Mutations in an antibody Fv designed against a Streptomyces BetR domain-containing protein

Target sequence: MSSLSGRLRASIAAVMFQTGQTQRDLALVLGVTQGQVSRRQTGTASWSLQDCEVLAAHWGIDPLDLLAGPTQATEALPAREQTS

Starting Fv: VH: EVKLVESGGDLVKPGGSLKLSCAASGFTFSKYLMSWVRQTPDKRLEWVATIMILSGITYYPDSVKGRFTISRDNAKNTLYLQIDSLKSEDTAIYFCARNGGFGGMNYWGQGTSVTVSS VL: DIVMTQSPATLSVTPGDRVSLSCRASQTNGAFLHWYQQKSHESPRLLIKFTSTLVSGIPSRFSGSGSGSDFTLSINSVEPEDVGVYYCQNKFVMIITFGGGTKLEIK

Here is the predicted structure of the unmutated complex.
């Protein structure tokens, strides 16, 4: 998990887990098949920078935080409600 | 407490320009995505702009793309909306909103009124 | 284009009634849906996020449900202070879309 592509895969998996979104949901968001998403998440194919931008926009987080790894990505997800 | 205060709304002629401001306080402004949402006289809500935190990437619906520019100054805790080539359909109350998860907006300002009339 | 359709346009009720407000997306997008309340002369207030998660400080009589393209906001015992307009809101990728609103009023 020290590579950038490995971090990105881990970040996407972590955000999917926290939000309950499935590979079918990501396929719809990206305009690709579920099989293409599966290959990107297994590392058989690469997540592109465009994929990163689209997913980050969908989740409402900065793409730079998504690239930083699963901890940064999940912490960048908007907090539940903040009250004083 | 979280507080968002819009200003800069005015009566303007078609084809004119206007810059709206939103002063933020009570939270770490530089950690949040921010949006502008307008409410037209028929009470419909329309999203018009969102700006990212670090990358500065901006998003707009097609109806305003090329005419509206969202920007932010994190040092001043201020969000801006530049509105150019104003049309009568731009008449609305413009709200500043702090984005929550998946585009939900958990805090809204009071709004500033823009009227476009010949 | 995703269109969010809310029905009914106006709902007149008696305090204590159980009511349901409908929101339908023109496409299934797997995204979460949010609900807002706007009282007269006020800004919208987030009630429910992520389809069913009640926002802190919102009364438990409010609940949300739904999946795919069909979503419901329920109030299990309407109170007079619930008068206002209710909006649903979707986000797909970068596009944010609101429904046309349902006006809730007391008979």
């Amino acid at each position: 998990m020290s590579s950038l592509s490995g971090r990105l895969r881990a970040s996407i998996a972590a955000v999917m887990f926290q939000t309950g979104q499935t590979q079918r949901d990501l396929a719809l968001v990206l305009g690709v098949t579920q099989g293409q998403v599966s290959r990107r998440q297994t590392g058989t194919a690469s997540w592109s920078l465009q994929d990163c931008e689209v997913l980050a926009a969908h989740w409402g987080i900065d793409p730079l935080d998504l690239l930083a790894g699963p901890t940064q990505a999940t912490e960048a997800l908007p907090a539940r409600e903040q009250t004083s | 407490e979280v507080k968002l205060v819009e200003s800069g709304g005015d009566l303007v002629k078609p084809g004119g320009s206007l810059k709206l401001s939103c002063a933020a306080s009570g939270f770490t402004f530089s950690k949040y995505l921010m949006s502008w949402v307008r409410q037209t006289p028929d009470k419909r809500l329309e999203w018009v702009a969102t700006i990212m935190i670090l990358s500065g990437i901006t998003y707009y619906p097609d109806s305003v793309k090329g005419r509206f520019t969202i920007s932010r100054d994190n040092a001043k805790n201020t969000l801006y909306l530049q509105i150019d080539s104003l049309k009568s359909e731009d008449t609305a109350i413009y709200f500043c909103a702090r984005n929550g998860g998946f585009g939900g907006m958990n805090y809204w300002g009071q709004g500033t009124s823009v009227t476009v009339s010949s | 284009d995703i269109v969010m359709t809310q029905s009914p346009a106006t709902l007149s009720v008696t305090p204590g009634d159980r009511v349901s407000l409908s929101c339908r997306a023109s496409q299934t997008n797997g995204a979460f849906l949010h609900w807002y309340q706007q009282k007269s002369h006020e800004s919208p207030r987030l009630l429910i996020k992520f389809t069913s998660t009640l926002v802190s400080g919102i009364p438990s009589r409010f609940s949300g449900s739904g999946s795919g393209s069909d979503f419901t906001l329920s109030i299990n015992s309407v109170e007079p202070e619930d008068v206002g307009v209710y909006y649903c809101q979707n986000k797909f990728v970068m596009i944010i879309t609101f429904g046309g609103g349902t006006k809730l009023e007391i008979k």

The site spans helical residues around T19, L28 and A57, the G60–D62 loop and the C-terminal tail. In the starting design, VH L33, M52 and L54 pack against the A57–L64 stretch, VH F102 lies against T19 and W59, VL F92 covers L28 and V29, and VL K49 pairs with E81. Numbering is sequential along each chain, not by an antibody scheme, and residues without a VH or VL label belong to the target.

All structures and binding outcomes are computational estimates, and none has been measured. Each mutant is built on and compared with the working design, the best obtained up to that point.

The double mutant VH K31S, VL K91E is predicted to bind the target less well than the starting design. VH K31 has no steady contact, whereas VL K91 hydrogen bonds to the backbone of A57 and H58. Glutamate cannot donate to backbone carbonyls, which may explain the loss, but the mutations are not separated and the mutant has no reliable pose to inspect.

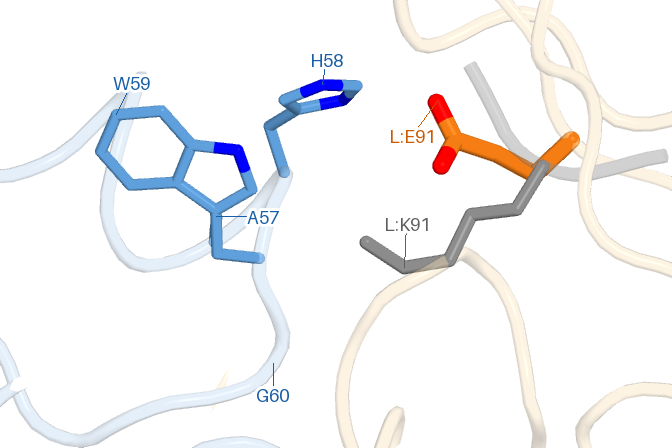
VL K91E beside target A57, H58, W59 and G60, with the old side chain gray, the new one orange and target residues blue, as in all close-ups. These views use one predicted model apiece and draw its polar contacts as dashes; the text goes by what most predictions agree on, which may be fewer bonds.

With VH F102Y, the modelled complex seems more loosely bound. The phenylalanine, in CDR-H3, packs against T19 and W59, and the tyrosine mutant cannot be placed with confidence. The added hydroxyl may be too bulky or too polar for this spot.

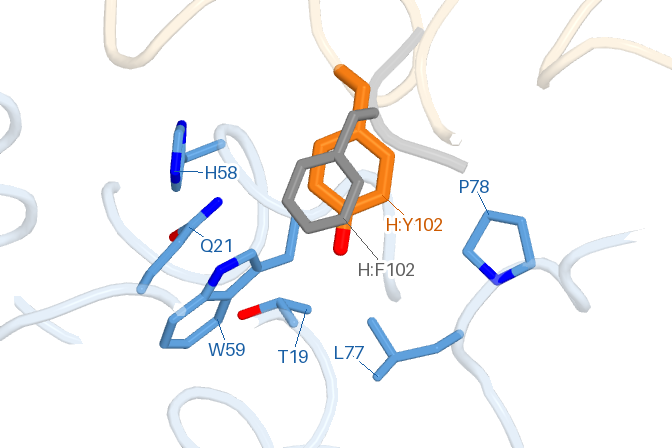
VH F102Y with target T19, Q21, H58 and W59.

The predicted outcome for VH L54K is a large gain. The leucine, in CDR-H2, touches D62 and L64 and hydrogen bonds to D62 through its backbone. Lysine gives up L64, keeps the D62 contacts and forms a salt bridge with D65, so a positive charge appears to suit this acidic patch. The pose also shifts: VH L33 reaches A57, VH I53 settles against I61 and D62, and VL K91 loses its bond to H58. This mutant becomes the working design.

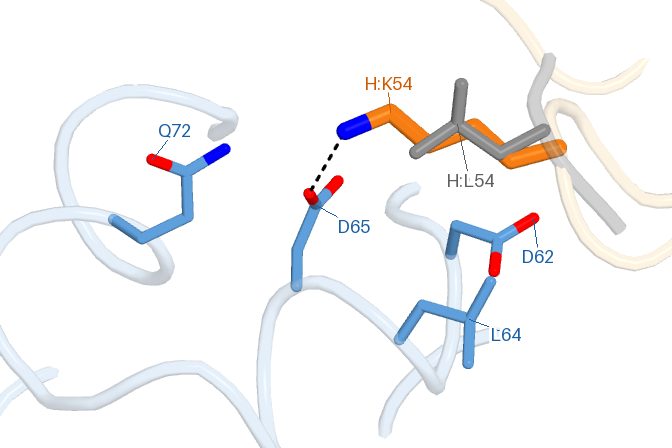
VH L54K with target D62, L64, D65 and Q72.

The VH I57A mutant is expected to bind less tightly than the working design. Isoleucine rests against E53, while alanine makes no lasting contact. The Fv shifts, and despite new packing on I61, L77 and Q21, VH L33 and M52 both lose A57, and VH M52 loses P63. The larger side chain may help to seat CDR-H2 on the helix.

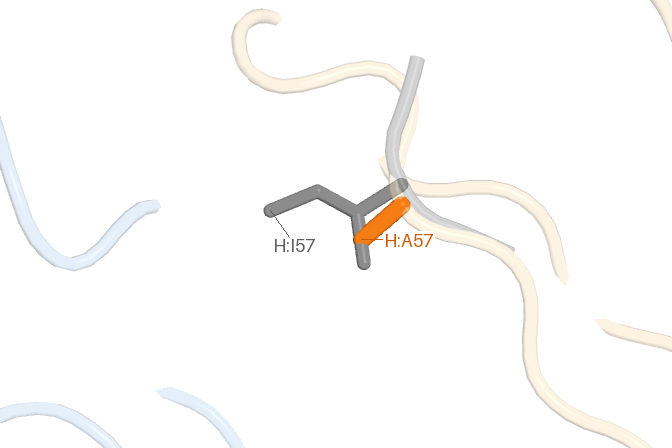
VH I57A, with the old binder laid onto the new pose and no target residue near enough to draw.

After VH K54N and VH I57N together, the Fv is predicted to bind far more loosely. Neither asparagine holds a steady contact, so the D65 salt bridge, the D62 contacts of VH K54 and the packing on E53 all disappear. In the shifted pose, VH I53 also loses its backbone bond to D62, VH L33 leaves A57 and VH M52 leaves P63. Short, neutral side chains seem to replace neither the charge nor the hydrophobic bulk, although each mutation's share is unknown.

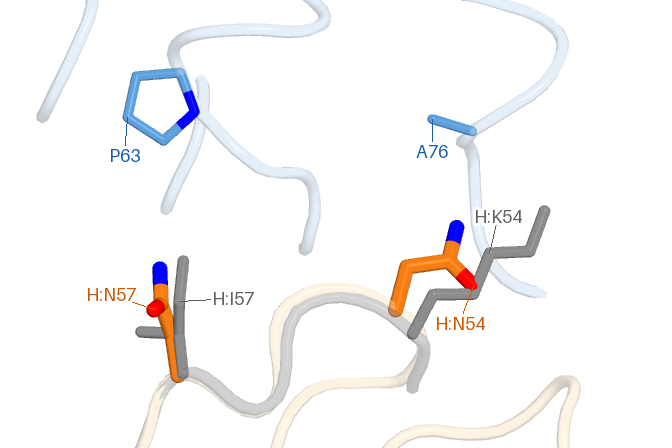
VH K54N and VH I57N with target P63 and A76, the old binder laid onto the new pose.

For the framework mutant VL K49Q, computed binding is on a par with the working design. The salt bridge to E81 gives way to simple packing on the same residue, suggesting that this charge pair at the tail contributes little. The lysine is kept.

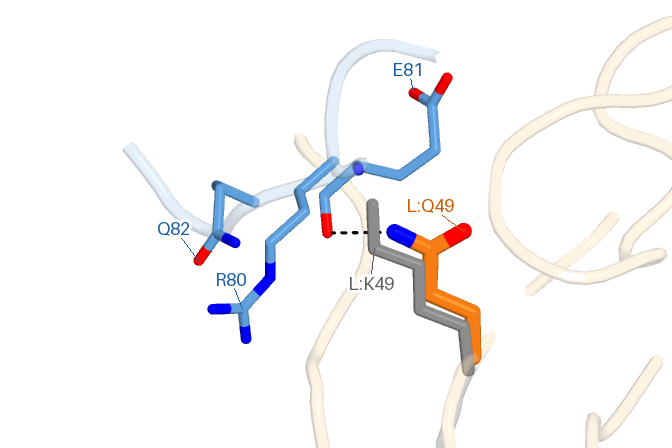
VL K49Q with target R80, E81 and Q82, the old binder laid onto the new pose.

With VH S55I and VL K91W, the complex is predicted to be less tightly bound. The isoleucine keeps the backbone bond to D62 and adds P63 to the packing on L64, but lacks the serine hydroxyl that also bonds to D62. VH I53 stops packing on D62 as well. The tryptophan lies against A57, which VL K91 only grazes. The added nonpolar contact may not repay the weaker hold on D62, though either mutation could be responsible.

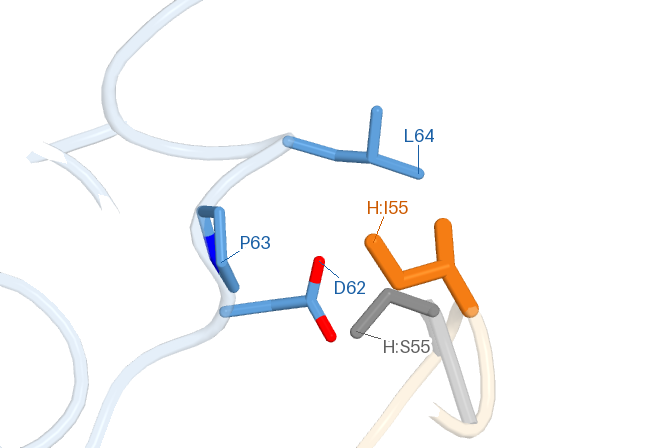
VH S55I with target D62, P63 and L64.

The computed outcome for VH Y59K with VL M94Y is a loss. VH Y59 hydrogen bonds to E53, and lysine replaces this with a salt bridge. VL M94, in CDR-L3, packs on V54 and A57, whereas tyrosine finds no stable contact. A rigid ring may fit these small nonpolar residues less well than flexible methionine, but the pair does not isolate that effect.

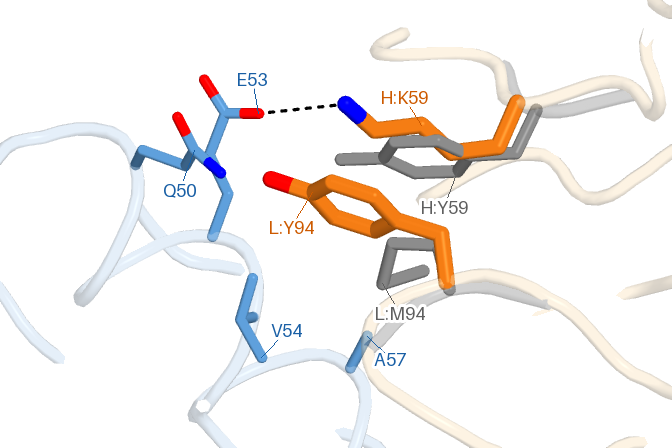
VL M94Y and VH Y59K with target Q50, E53, V54 and A57.

The VH Y59R mutant is expected to bind about as well as the working design. Arginine also turns the hydrogen bond with E53 into a salt bridge. A positive charge is thus tolerated here, which points toward VL M94Y as the cause of the preceding loss, although arginine is not lysine. The tyrosine stays.

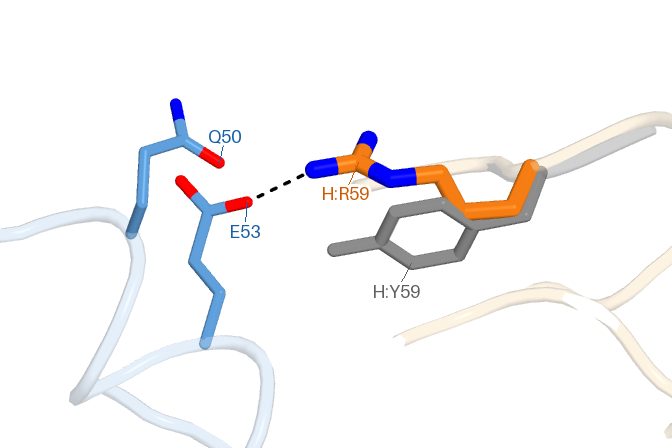
VH Y59R with target Q50 and E53.

After VH G100A, the Fv likely binds as before, by prediction. This CDR-H3 glycine only brushes P78 and E81, and alanine has no persistent contact, so little seems to be at stake. The mutation is not adopted.

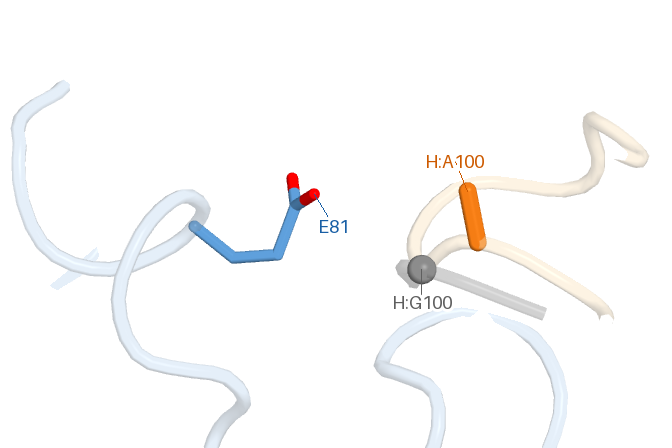
VH G100A with target E81.

Predicted binding of the VH L33G mutant falls below that of the working design. The CDR-H1 leucine covers A57, G60 and I61, and glycine retains none of these contacts. With so little side chain on A57 and G60, the binder probably has to supply the bulk that fills this space.

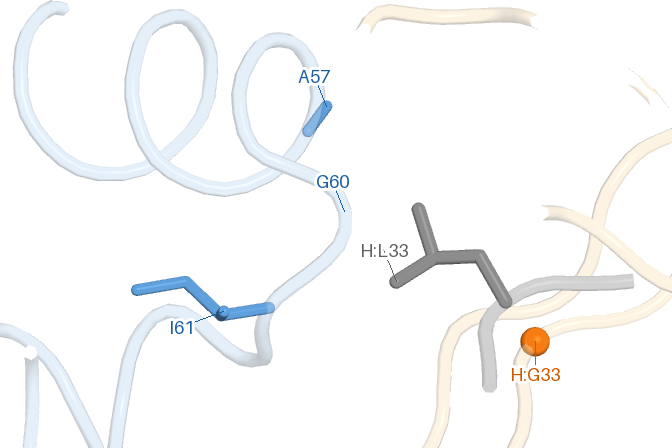
VH L33G with target A57, G60 and I61.

With VL N29Y, the modelled complex seems about as tightly bound. The CDR-L1 asparagine scarcely reaches L28, while tyrosine packs on G31. VL F32 meanwhile loses D25, and the two changes may cancel. The asparagine is retained.

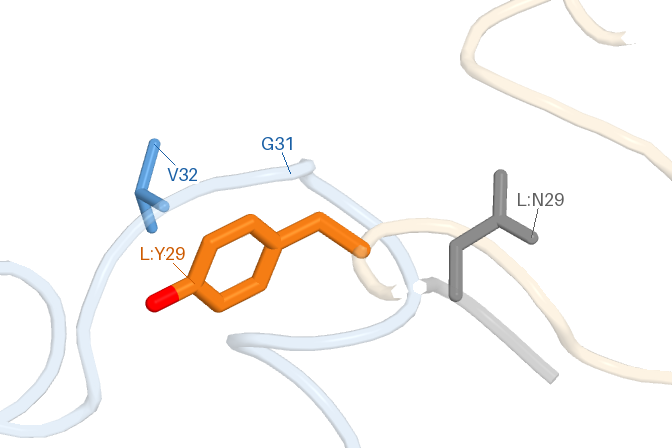
VL N29Y with target G31 and V32, the old binder laid onto the new pose.

The modelled outcome for VL V93P is a large gain. Direct contacts do not explain it, since valine packs on V54 and proline only skims Q50 and V54. Elsewhere, VL N29 gains a hydrogen bond to the G31 backbone, VL F50 packs on D25 and VH Y32 on P78, while VL F32 loses D25 and H58. Proline restricts the backbone and may hold CDR-L3 in a shape that seats the surrounding loops better. The mutation joins VH L54K in the working design.

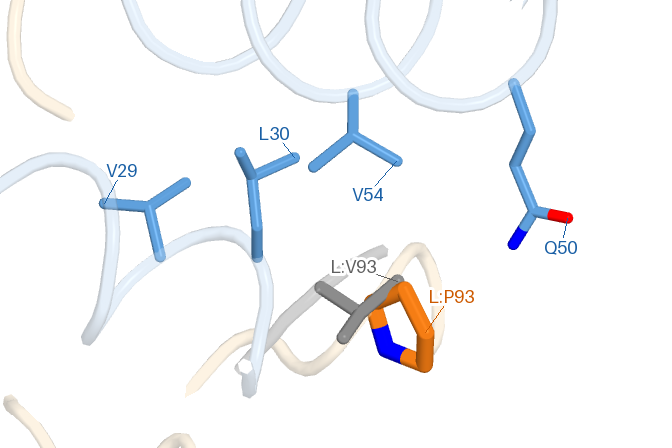
VL V93P with target V29, L30, Q50 and V54.

The double mutant VH G101N, VL L54A is expected to bind more tightly than the working design. The glycine lies loosely near H58, W59, G60 and P78, whereas the asparagine hydrogen bonds through its backbone to E81, and VH N106 now packs on E81 too. VL position 54, in CDR-L2, has no steady contact in either form. The contacts suggest that CDR-H3 drives the gain, but neither mutation is tested alone, and both are carried forward.

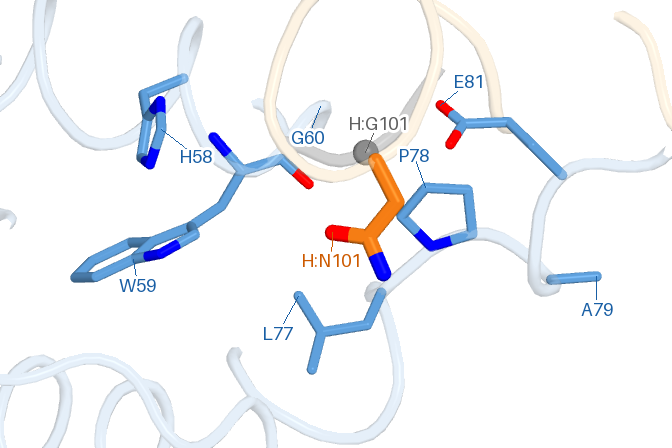
VH G101N with target H58, W59, G60, P78 and E81.

After VL V55L, predicted binding is essentially unchanged. Valine packs on T83, while leucine only lightly touches E81 and Q82. The exact fit to this end of the tail seems to matter little, and valine remains.

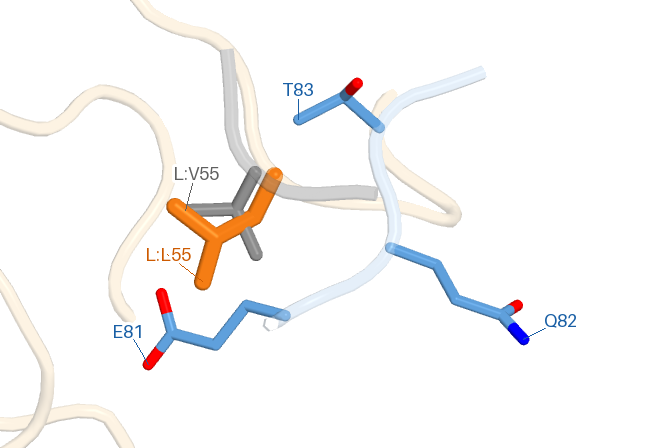
VL V55L with target E81, Q82 and T83.

For VH M52Y, the computed result is parity with the working design. Methionine packs on A57 and P63. Tyrosine keeps both, adds packing on E53 and D62, and hydrogen bonds to the E53 backbone. The contacts do not show why this wider footprint brings no benefit, and the mutation is not taken up.

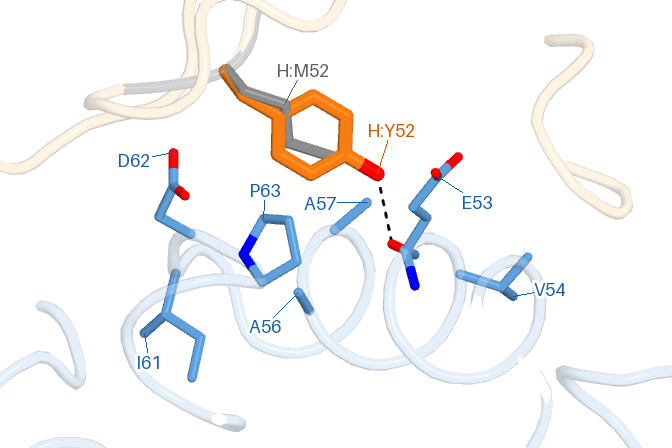
VH M52Y with target E53, A57, D62 and P63.

The best design overall carries VH L54K and G101N with VL L54A and V93P. It has a confidently modelled interface and is predicted to bind far better than the starting Fv.

Final Fv: VH: EVKLVESGGDLVKPGGSLKLSCAASGFTFSKYLMSWVRQTPDKRLEWVATIMIKSGITYYPDSVKGRFTISRDNAKNTLYLQIDSLKSEDTAIYFCARNGNFGGMNYWGQGTSVTVSS VL: DIVMTQSPATLSVTPGDRVSLSCRASQTNGAFLHWYQQKSHESPRLLIKFTSTAVSGIPSRFSGSGSGSDFTLSINSVEPEDVGVYYCQNKFPMIITFGGGTKLEIK

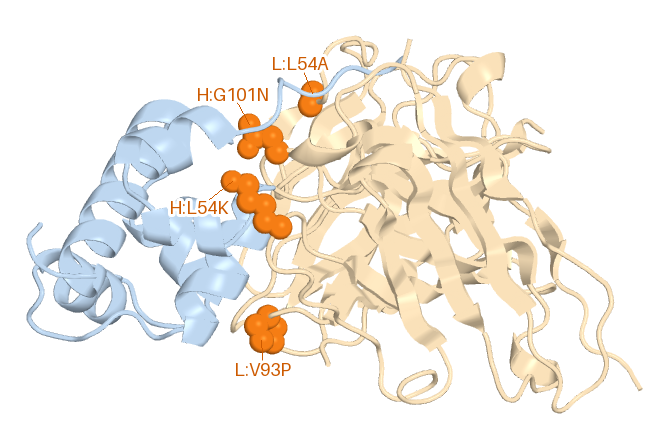
The final complex, with the target pale blue, the binder pale orange and side chains that differ from the start as orange spheres.

Against this target, the predictions favor a binder that grips the acidic D62–D65 patch and covers the nonpolar surface beside it. In CDR-H2, that means lysine at VH 54 to reach D65, backbone bonds from VH 53–55 to D62, and probably a small hydrogen-bond donor at VH 55. Hydrophobic side chains are favored at VH 33 over A57, G60 and I61, at VH 57 against E53, and, less certainly, at VL 94 over V54 and A57. Phenylalanine suits VH 102 against T19 and W59, proline suits VL 93, and the VH N101, VL A54 pair is favored as a unit.

The predictions argue against trimming VH L33 or I57, adding a hydroxyl to VH F102, or replacing VH K54 and I57 together with asparagine. Both double mutants that alter VL K91 also fare worse. A salt bridge or extra contact is not enough in itself, since charge pairing with E53 or E81 and larger rings at VH 52 or VL 29 make little difference to predicted binding.